# Minibinder design against a Micromonospora acyl carrier protein

This site on an acyl carrier protein from Micromonospora posed a problem of mixed chemistry: exposed hydrophobic side chains lay among acidic ones, and a binder had to cover the former without stranding the charges of the latter. All structures and binding effects were predicted from modelled interfaces, and none was measured.

Target sequence: MSVTVQDIVDLINAKLGSHADHNLDANSSLRDIGLSSLQTADIVFTIEDRLGIEFDAGRAADIATIGDLVELANSTALTETQS

Starting binder, 94 residues: SEEELEELEKVLEELGGSQDGFYLKAFIEERAKVMREMEELKEDEEEEEEEREAELQKKIEELKDFAKKLIKRLRRKGEEGKAKILYNFIFPNQ

In silico complex, binder last:
């Protein structure tokens, strides 16, 4: 199972509600979208819970864009399936 | 209370560089922002107070929902002591 840019965009727009932005893409900055730190953490939590994984905290702390989060989620999922 | 917050900050230190530490830190920081906004609301006697209260109530519900999820995650990892500290911080009902 993998995560796509659209999956994360959908989660973000659900949090934004009436302020949803249909132009979000992999280069969109999580900081600039207008999410609170808690809302951003909730999105990351939701991905970990959905995939049954736990991100490396150092890599998770370095996430700046939607694309960074997608890459982290998919690389983490691949690593766990090798065990 | 400040004593309960100190206990929670100790739990944050114990979680350190883990994802649970990141989640707890995000919770603590957002709560601090909400508490400051509540103090500002008490000083404001304008007619628009109801809308600002509704916004703050929504943020409070988001905090409670996130905390419940984090408590459940900590319990799944066997961190019952840490989960209880967070629970008592959010729901000081005895």
């Amino acid at each position: 199972m993998s995560v796509t840019v659209q999956d994360i965009v959908d989660l973000i727009n659900a949090k934004l509600g009436s302020h949803a932005d249909h132009n979000l893409d992999a280069n969109s900055s999580l900081r600039d979208i207008g999410l609170s730190s808690l809302q951003t953490a909730d999105i990351v939590f939701t991905i970990e819970d959905r995939l049954g994984i736990e991100f490396d905290a150092g890599r998770a702390a370095d996430i700046a864009t939607i694309g960074d989060l997608v890459e982290l989620a998919n690389s983490t999922a691949l690593t766990e399936t090798q065990s | 209370s400040e004593e309960e917050l100190e206990e929670l900050e100790k739990v944050l230190e114990e979680l350190g560089g883990s994802q649970d530490g990141f989640y707890l830190k995000a919770f603590i920081e957002e709560r601090a922002k909400v508490m400051r906004e509540m103090e500002e609301l008490k000083e404001d006697e304008e007619e628009e107070e109801e809308e600002r209260e509704a916004e703050l109530q929504k943020k409070i519900e988001e905090l409670k929902d996130f905390a419940k999820k984090l408590i459940k995650r900590l319990r799944r990892k066997g961190e019952e002591g840490k989960a209880k500290i967070l629970y008592n911080f959010i729901f000081p009902n005895q």

The binder met the target through its helices 2 and 3. Each variant was built on the current lead, initially the starting design, and compared with it. All swaps were in the binder.

## 1. S18->K + E30->D + R73->A

Loop residue S18 grazed target A57, E30 rested on target L38, and R73 lay against target F45 while forming salt bridges with E48 and E54. Together, the swaps were predicted to impair binding and were dropped. No reliable pose emerged. Losing arginine's reach and charge was a plausible cause, but the effects could not be separated.

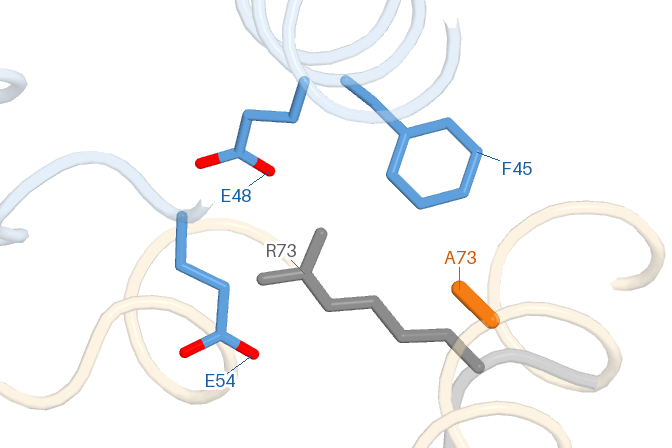
R73->A near target F45, E48 and E54, with the old side chain gray, the new one orange and target residues blue. In every panel, a dashed line is a polar contact in that particular model; the text counts only contacts that most of the models share.

## 2. Q19->M

Q19, on helix 2, hydrogen-bonded to target E48 and lay against E48, E54 and F55. Methionine was a predicted improvement for binding, and this variant became the lead. M19 gave up the hydrogen bond but kept the packing and extended it to target A57 and A60, while binder F22 gained contact with target A60 and A61. A flexible, nonpolar chain probably suited this alanine-lined patch better than an amide.

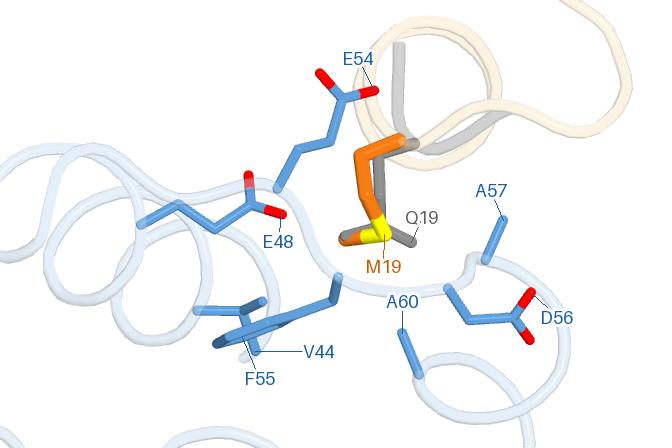
Q19->M among target E48, E54, F55, A57 and A60.

## 3. E45->L

Binder E45 sat in a loop with no lasting target contact. With leucine there, the binder was expected to fall far short of the lead, so glutamate stayed. The complex could not be modelled with confidence. Contacts offered no explanation, though a hydrophobic residue might have unsettled this acidic loop.

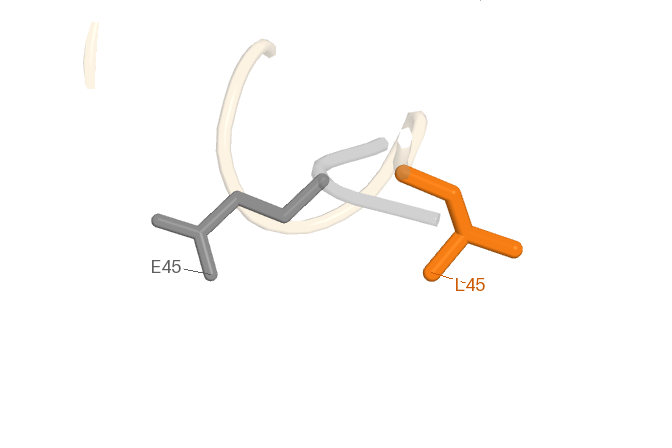
E45->L laid onto the earlier design's pose, with no target residue close enough to draw.

## 4. S18->G + F66->R + K77->S

S18 brushed target E54 and A57. On helix 3, F66 covered target L38, A41 and D42, and K77 paired with target E54. The variant was predicted to bind far worse and was discarded. It had no dependable pose. Putting a charge on a largely hydrophobic patch, removing a salt bridge and loosening a loop could each have contributed.

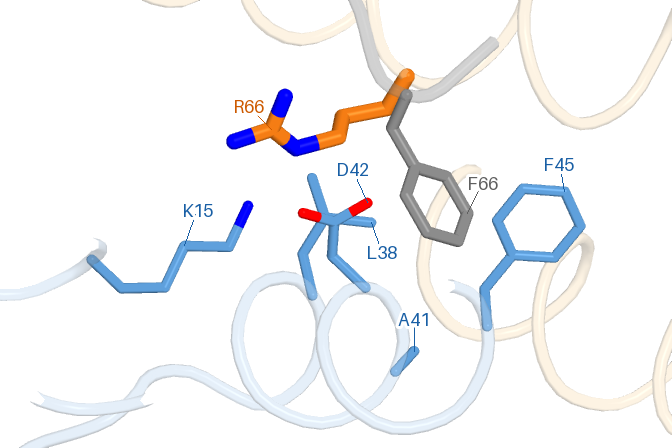
F66->R beside target L38, A41, D42 and F45.

## 5. Y23->F

Y23, on helix 2, nestled against target A41, V44, F45 and E48, hydrogen-bonding to E48 and the backbone of V44 and F45. Removing its hydroxyl had essentially no effect on predicted binding, and tyrosine was retained. F23 kept the packing without the hydrogen bonds, suggesting that the ring did most of the work.

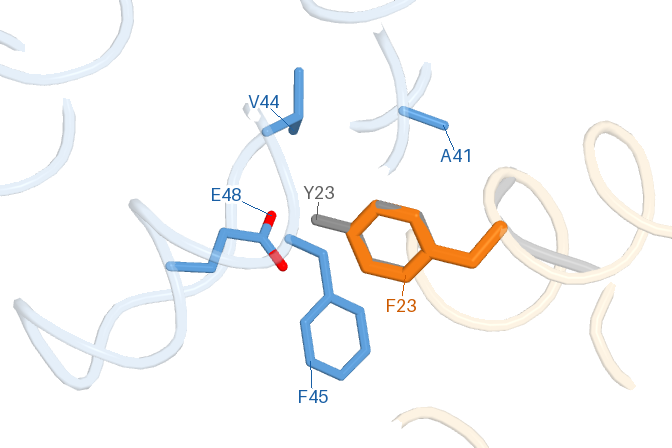
Y23->F against target A41, V44, F45 and E48.

## 6. M19->Y

M19 lay across target E48, E54, F55, A57 and A60. Tyrosine was a large predicted setback and was not kept. No convincing pose was found. Since glutamine and methionine both fitted here, the likely problem was a bulky, rigid ring in a space suited to a slender chain.

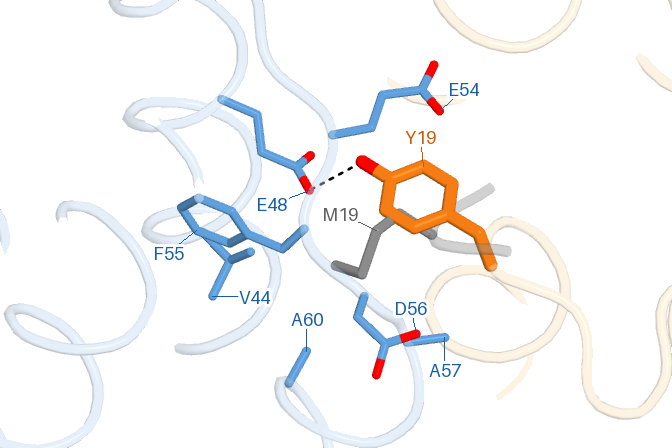
M19->Y among target E48, E54, F55, A57 and A60.

## 7. E9->K + A26->V + K69->R

E9, on helix 1, had no persistent target contact. A26, on helix 2, only skimmed target L38 and A41, while K69, on helix 3, paired with target D42 and leaned on F45. With these swaps, the binder was expected to outbind the lead, and all three were carried forward.

K9 stayed off the interface, and V26 settled against target S37, L38 and A41. R69 kept the lysine's contacts, adding a salt bridge to target D49 and hydrogen bonds to T46 and the D42 backbone. Binder E30 gained target S37 and binder L70 gained target F45, although binder F22 lost target A60. Valine's extra bulk and arginine's broad hydrogen-bonding group both plausibly helped, but neither was tested alone.

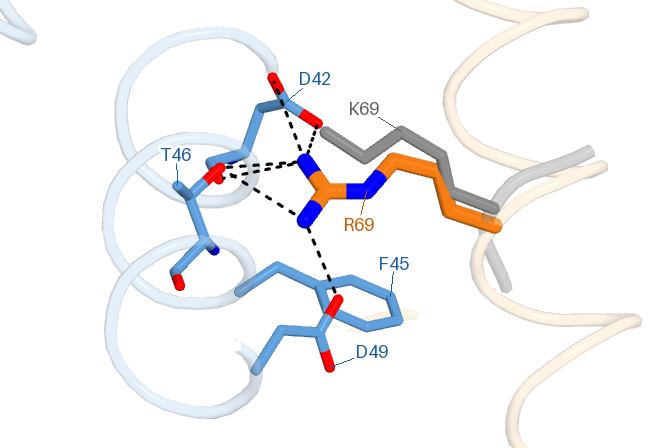
K69->R beside target D42, F45, T46 and D49.

## 8. S18->T

S18 made only glancing contact with target E54 and A57. The threonine variant was predicted to bind about as well and was not adopted. T18 touched the same residues just as lightly, so its extra methyl apparently found little to cover.

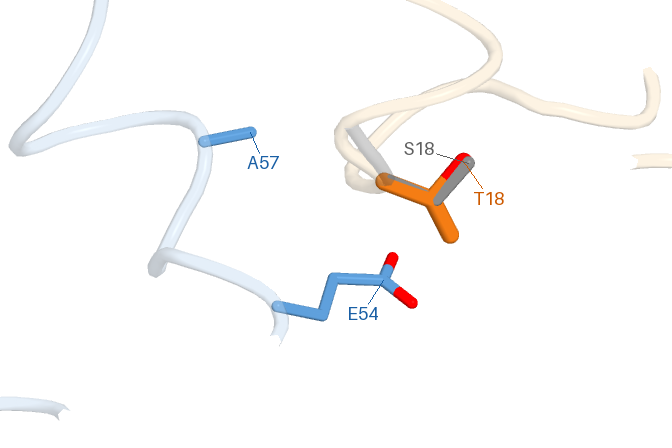
S18->T near target E54 and A57.

## 9. I60->T

Binder I60, on helix 3, did not engage the target. Threonine left predicted binding about the same, and the lead was unchanged. T60 also stayed clear of the interface, which probably explained the tolerance.

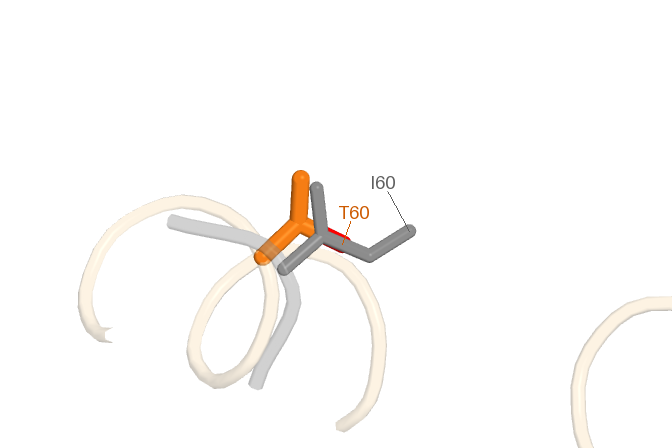
I60->T, with no target residue near enough to show.

## 10. E30->R + F66->L

E30 rested on target S37 and L38, and F66 spanned target L38, A41, D42 and F45. The pair was a predicted setback and was rejected. R30 hydrogen-bonded to S37 but lost the packing, while L66 reached only L38 and F45. Binder V26 also lost target S37, and binder R73 lost its bridge to target E54. Thinner coverage of the target helix was a likely cause, though neither swap could be singled out.

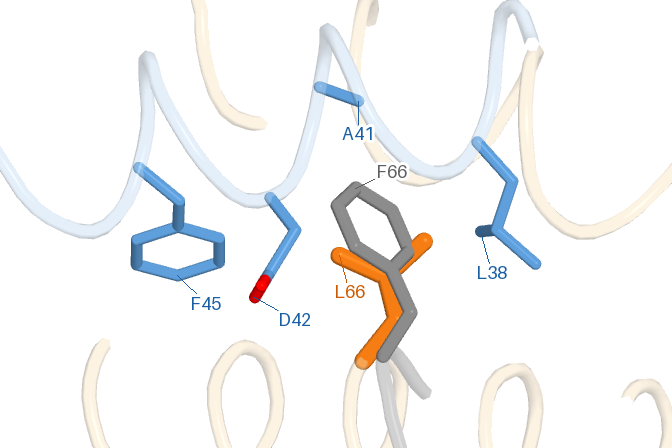
F66->L facing target L38, A41, D42 and F45.

## 11. L12->A

L12, on helix 1, had no regular contact with the target. With alanine there, the binder was expected to underperform the lead, so leucine stayed. A12 made no contact either. The smaller side chain may have weakened packing within the binder itself.

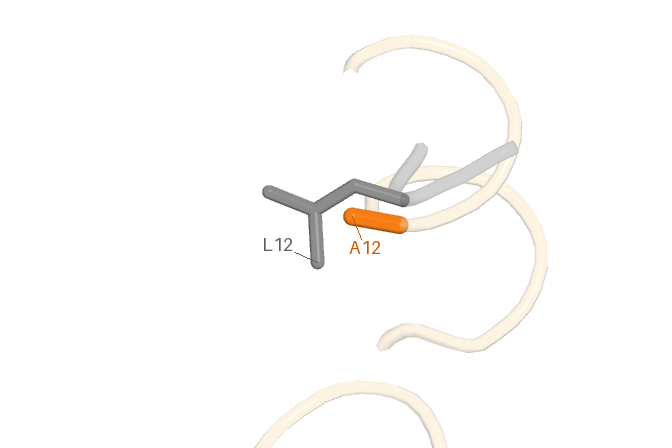
L12->A, with no target residue within drawing range.

## 12. D44->G + E79->L

Binder D44 and E79 were loop residues without sustained target contacts. The variant was predicted to bind about as well and was set aside. Neither replacement engaged the target, consistent with these positions lying outside the interface.

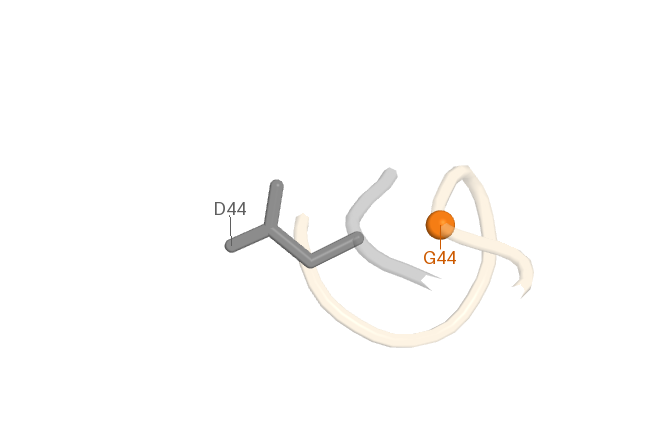
Binder D44->G, with no target residue close enough to draw.

## 13. E4->R

E4, on helix 1, made no steady contact with the target. Arginine improved predicted binding and joined the lead. R4 formed no lasting contact either, so the interface did not explain the gain. Reducing the binder's negative charge might have eased repulsion from the acidic target.

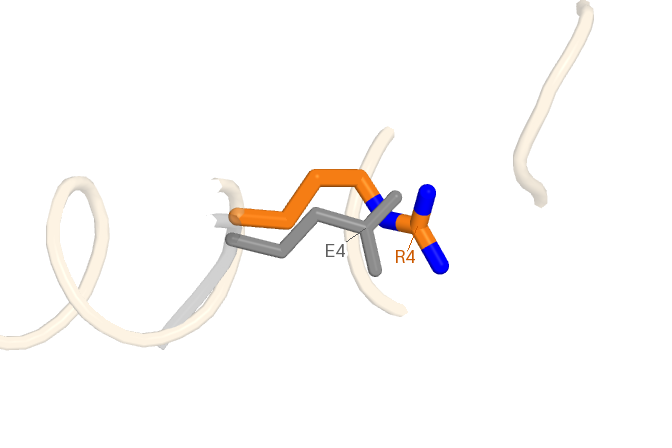
E4->R, with no target residue near enough to show.

## 14. Y23->H

Y23 sat against target A41, V44, F45 and E48, hydrogen-bonding to E48 and the F45 backbone. Histidine was a large predicted setback and was dropped. H23 still hydrogen-bonded to E48 but packed only against F45. Binder R73 shifted from target E54 toward E48 and D49, and binder F22 regained target A60. Given that phenylalanine had been tolerated, histidine was probably too small and polar to cover A41 and V44.

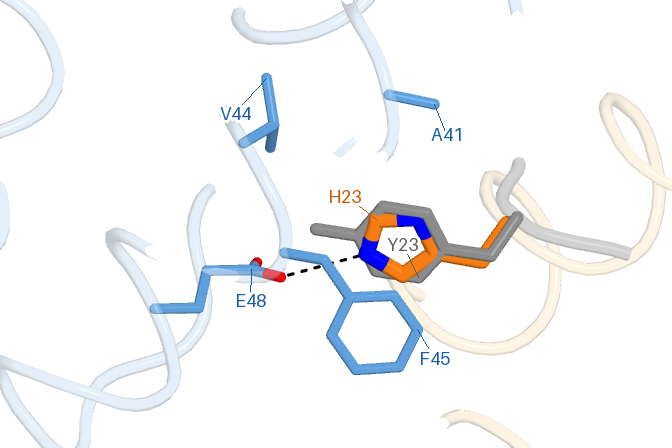
Y23->H beside target A41, V44, F45 and E48.

## 15. M19->Q + Y23->F

M19 covered the target from E48, E54 and F55 to A57 and A60, while Y23 provided ring packing and hydrogen bonds nearby. With both swaps, the binder was expected to trail the lead, and neither was kept. Q19 restored its hydrogen bond to E48 but lost E54, A57 and A60. F23 retained only the packing, and binder R73 picked up contacts with target E48 and D49. The earlier single swaps pointed to losing methionine as the likelier cause.

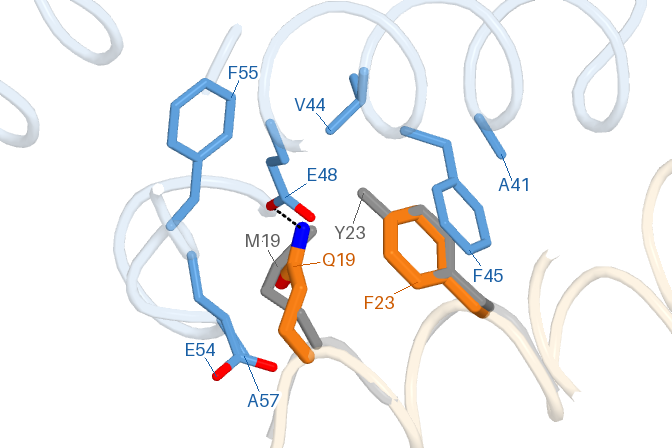
M19->Q + Y23->F around target A41, V44, F45, E48, E54, F55 and A57.

## 16. E46->V + I71->M

Neither binder E46, in a loop, nor I71, on helix 3, touched the target consistently. The variant was predicted to bind better and became the lead. V46 and M71 also lacked steady contacts, leaving the gain unexplained at the interface and attributable only to the pair.

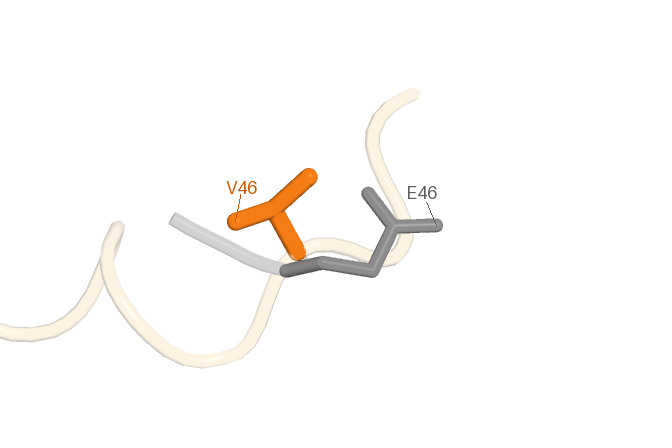
E46->V with the old binder laid onto the new pose and no target residue close enough to draw.

## 17. D44->G + K64->E

Binder D44, in a loop, and K64, on helix 3, had no stable target contacts. The swaps had no clear effect on predicted binding and were not retained. Both positions remained off the interface, and binder R69 lost its packing against target T46 at no evident cost.

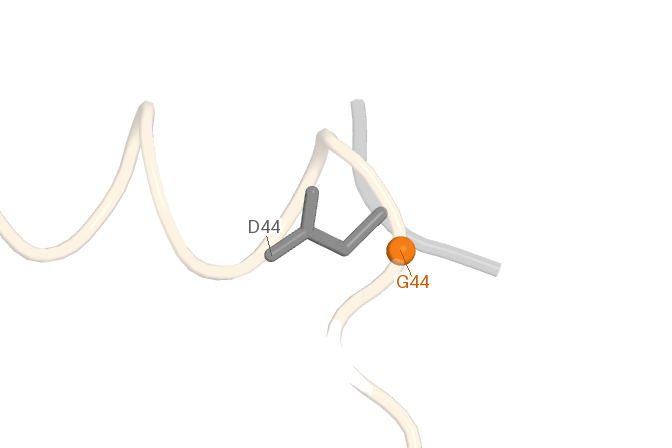
Binder D44->G, with no target residue within drawing range.

## The final design

Variant 16 was the best overall, with a confidently modelled interface and far better predicted binding than the start. It carried E4->R + E9->K + Q19->M + A26->V + E46->V + K69->R + I71->M.

Final sequence: SEERLEELKKVLEELGGSMDGFYLKVFIEERAKVMREMEELKEDEVEEEEEREAELQKKIEELKDFAKRLMKRLRRKGEEGKAKILYNFIFPNQ

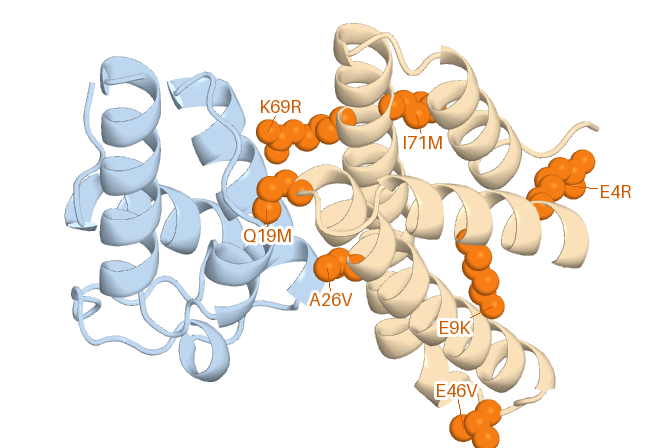
The final complex, with the target pale blue, the binder pale orange and side chains that differ from the start as orange spheres.

## What this target wanted from a binder

The predictions favored hydrophobic cover for target L38, A41, V44 and F45. A large aromatic ring, tyrosine or phenylalanine, suited binder position 23, and slender, nonpolar methionine at 19 reached target A57 and A60. Binder V26 and F66, with L63 and L70, extended the cover, although their individual contributions were not isolated.

Around that patch, the favored designs placed long, positive side chains against the target's acids: binder R69 with D42 and D49, R73 with E48 and E54, R76 with D49, and K77 with E54. Every retained swap set that removed a glutamate acted away from the interface at that position, so less negative charge was only a tentative lesson, and it did not always help.

The predictions argued against tyrosine at binder position 19, histidine at 23, and combinations that replaced F66 or stripped the positive rim. They also disfavored L12->A and E45->L, showing that a residue without target contacts was not necessarily free to change.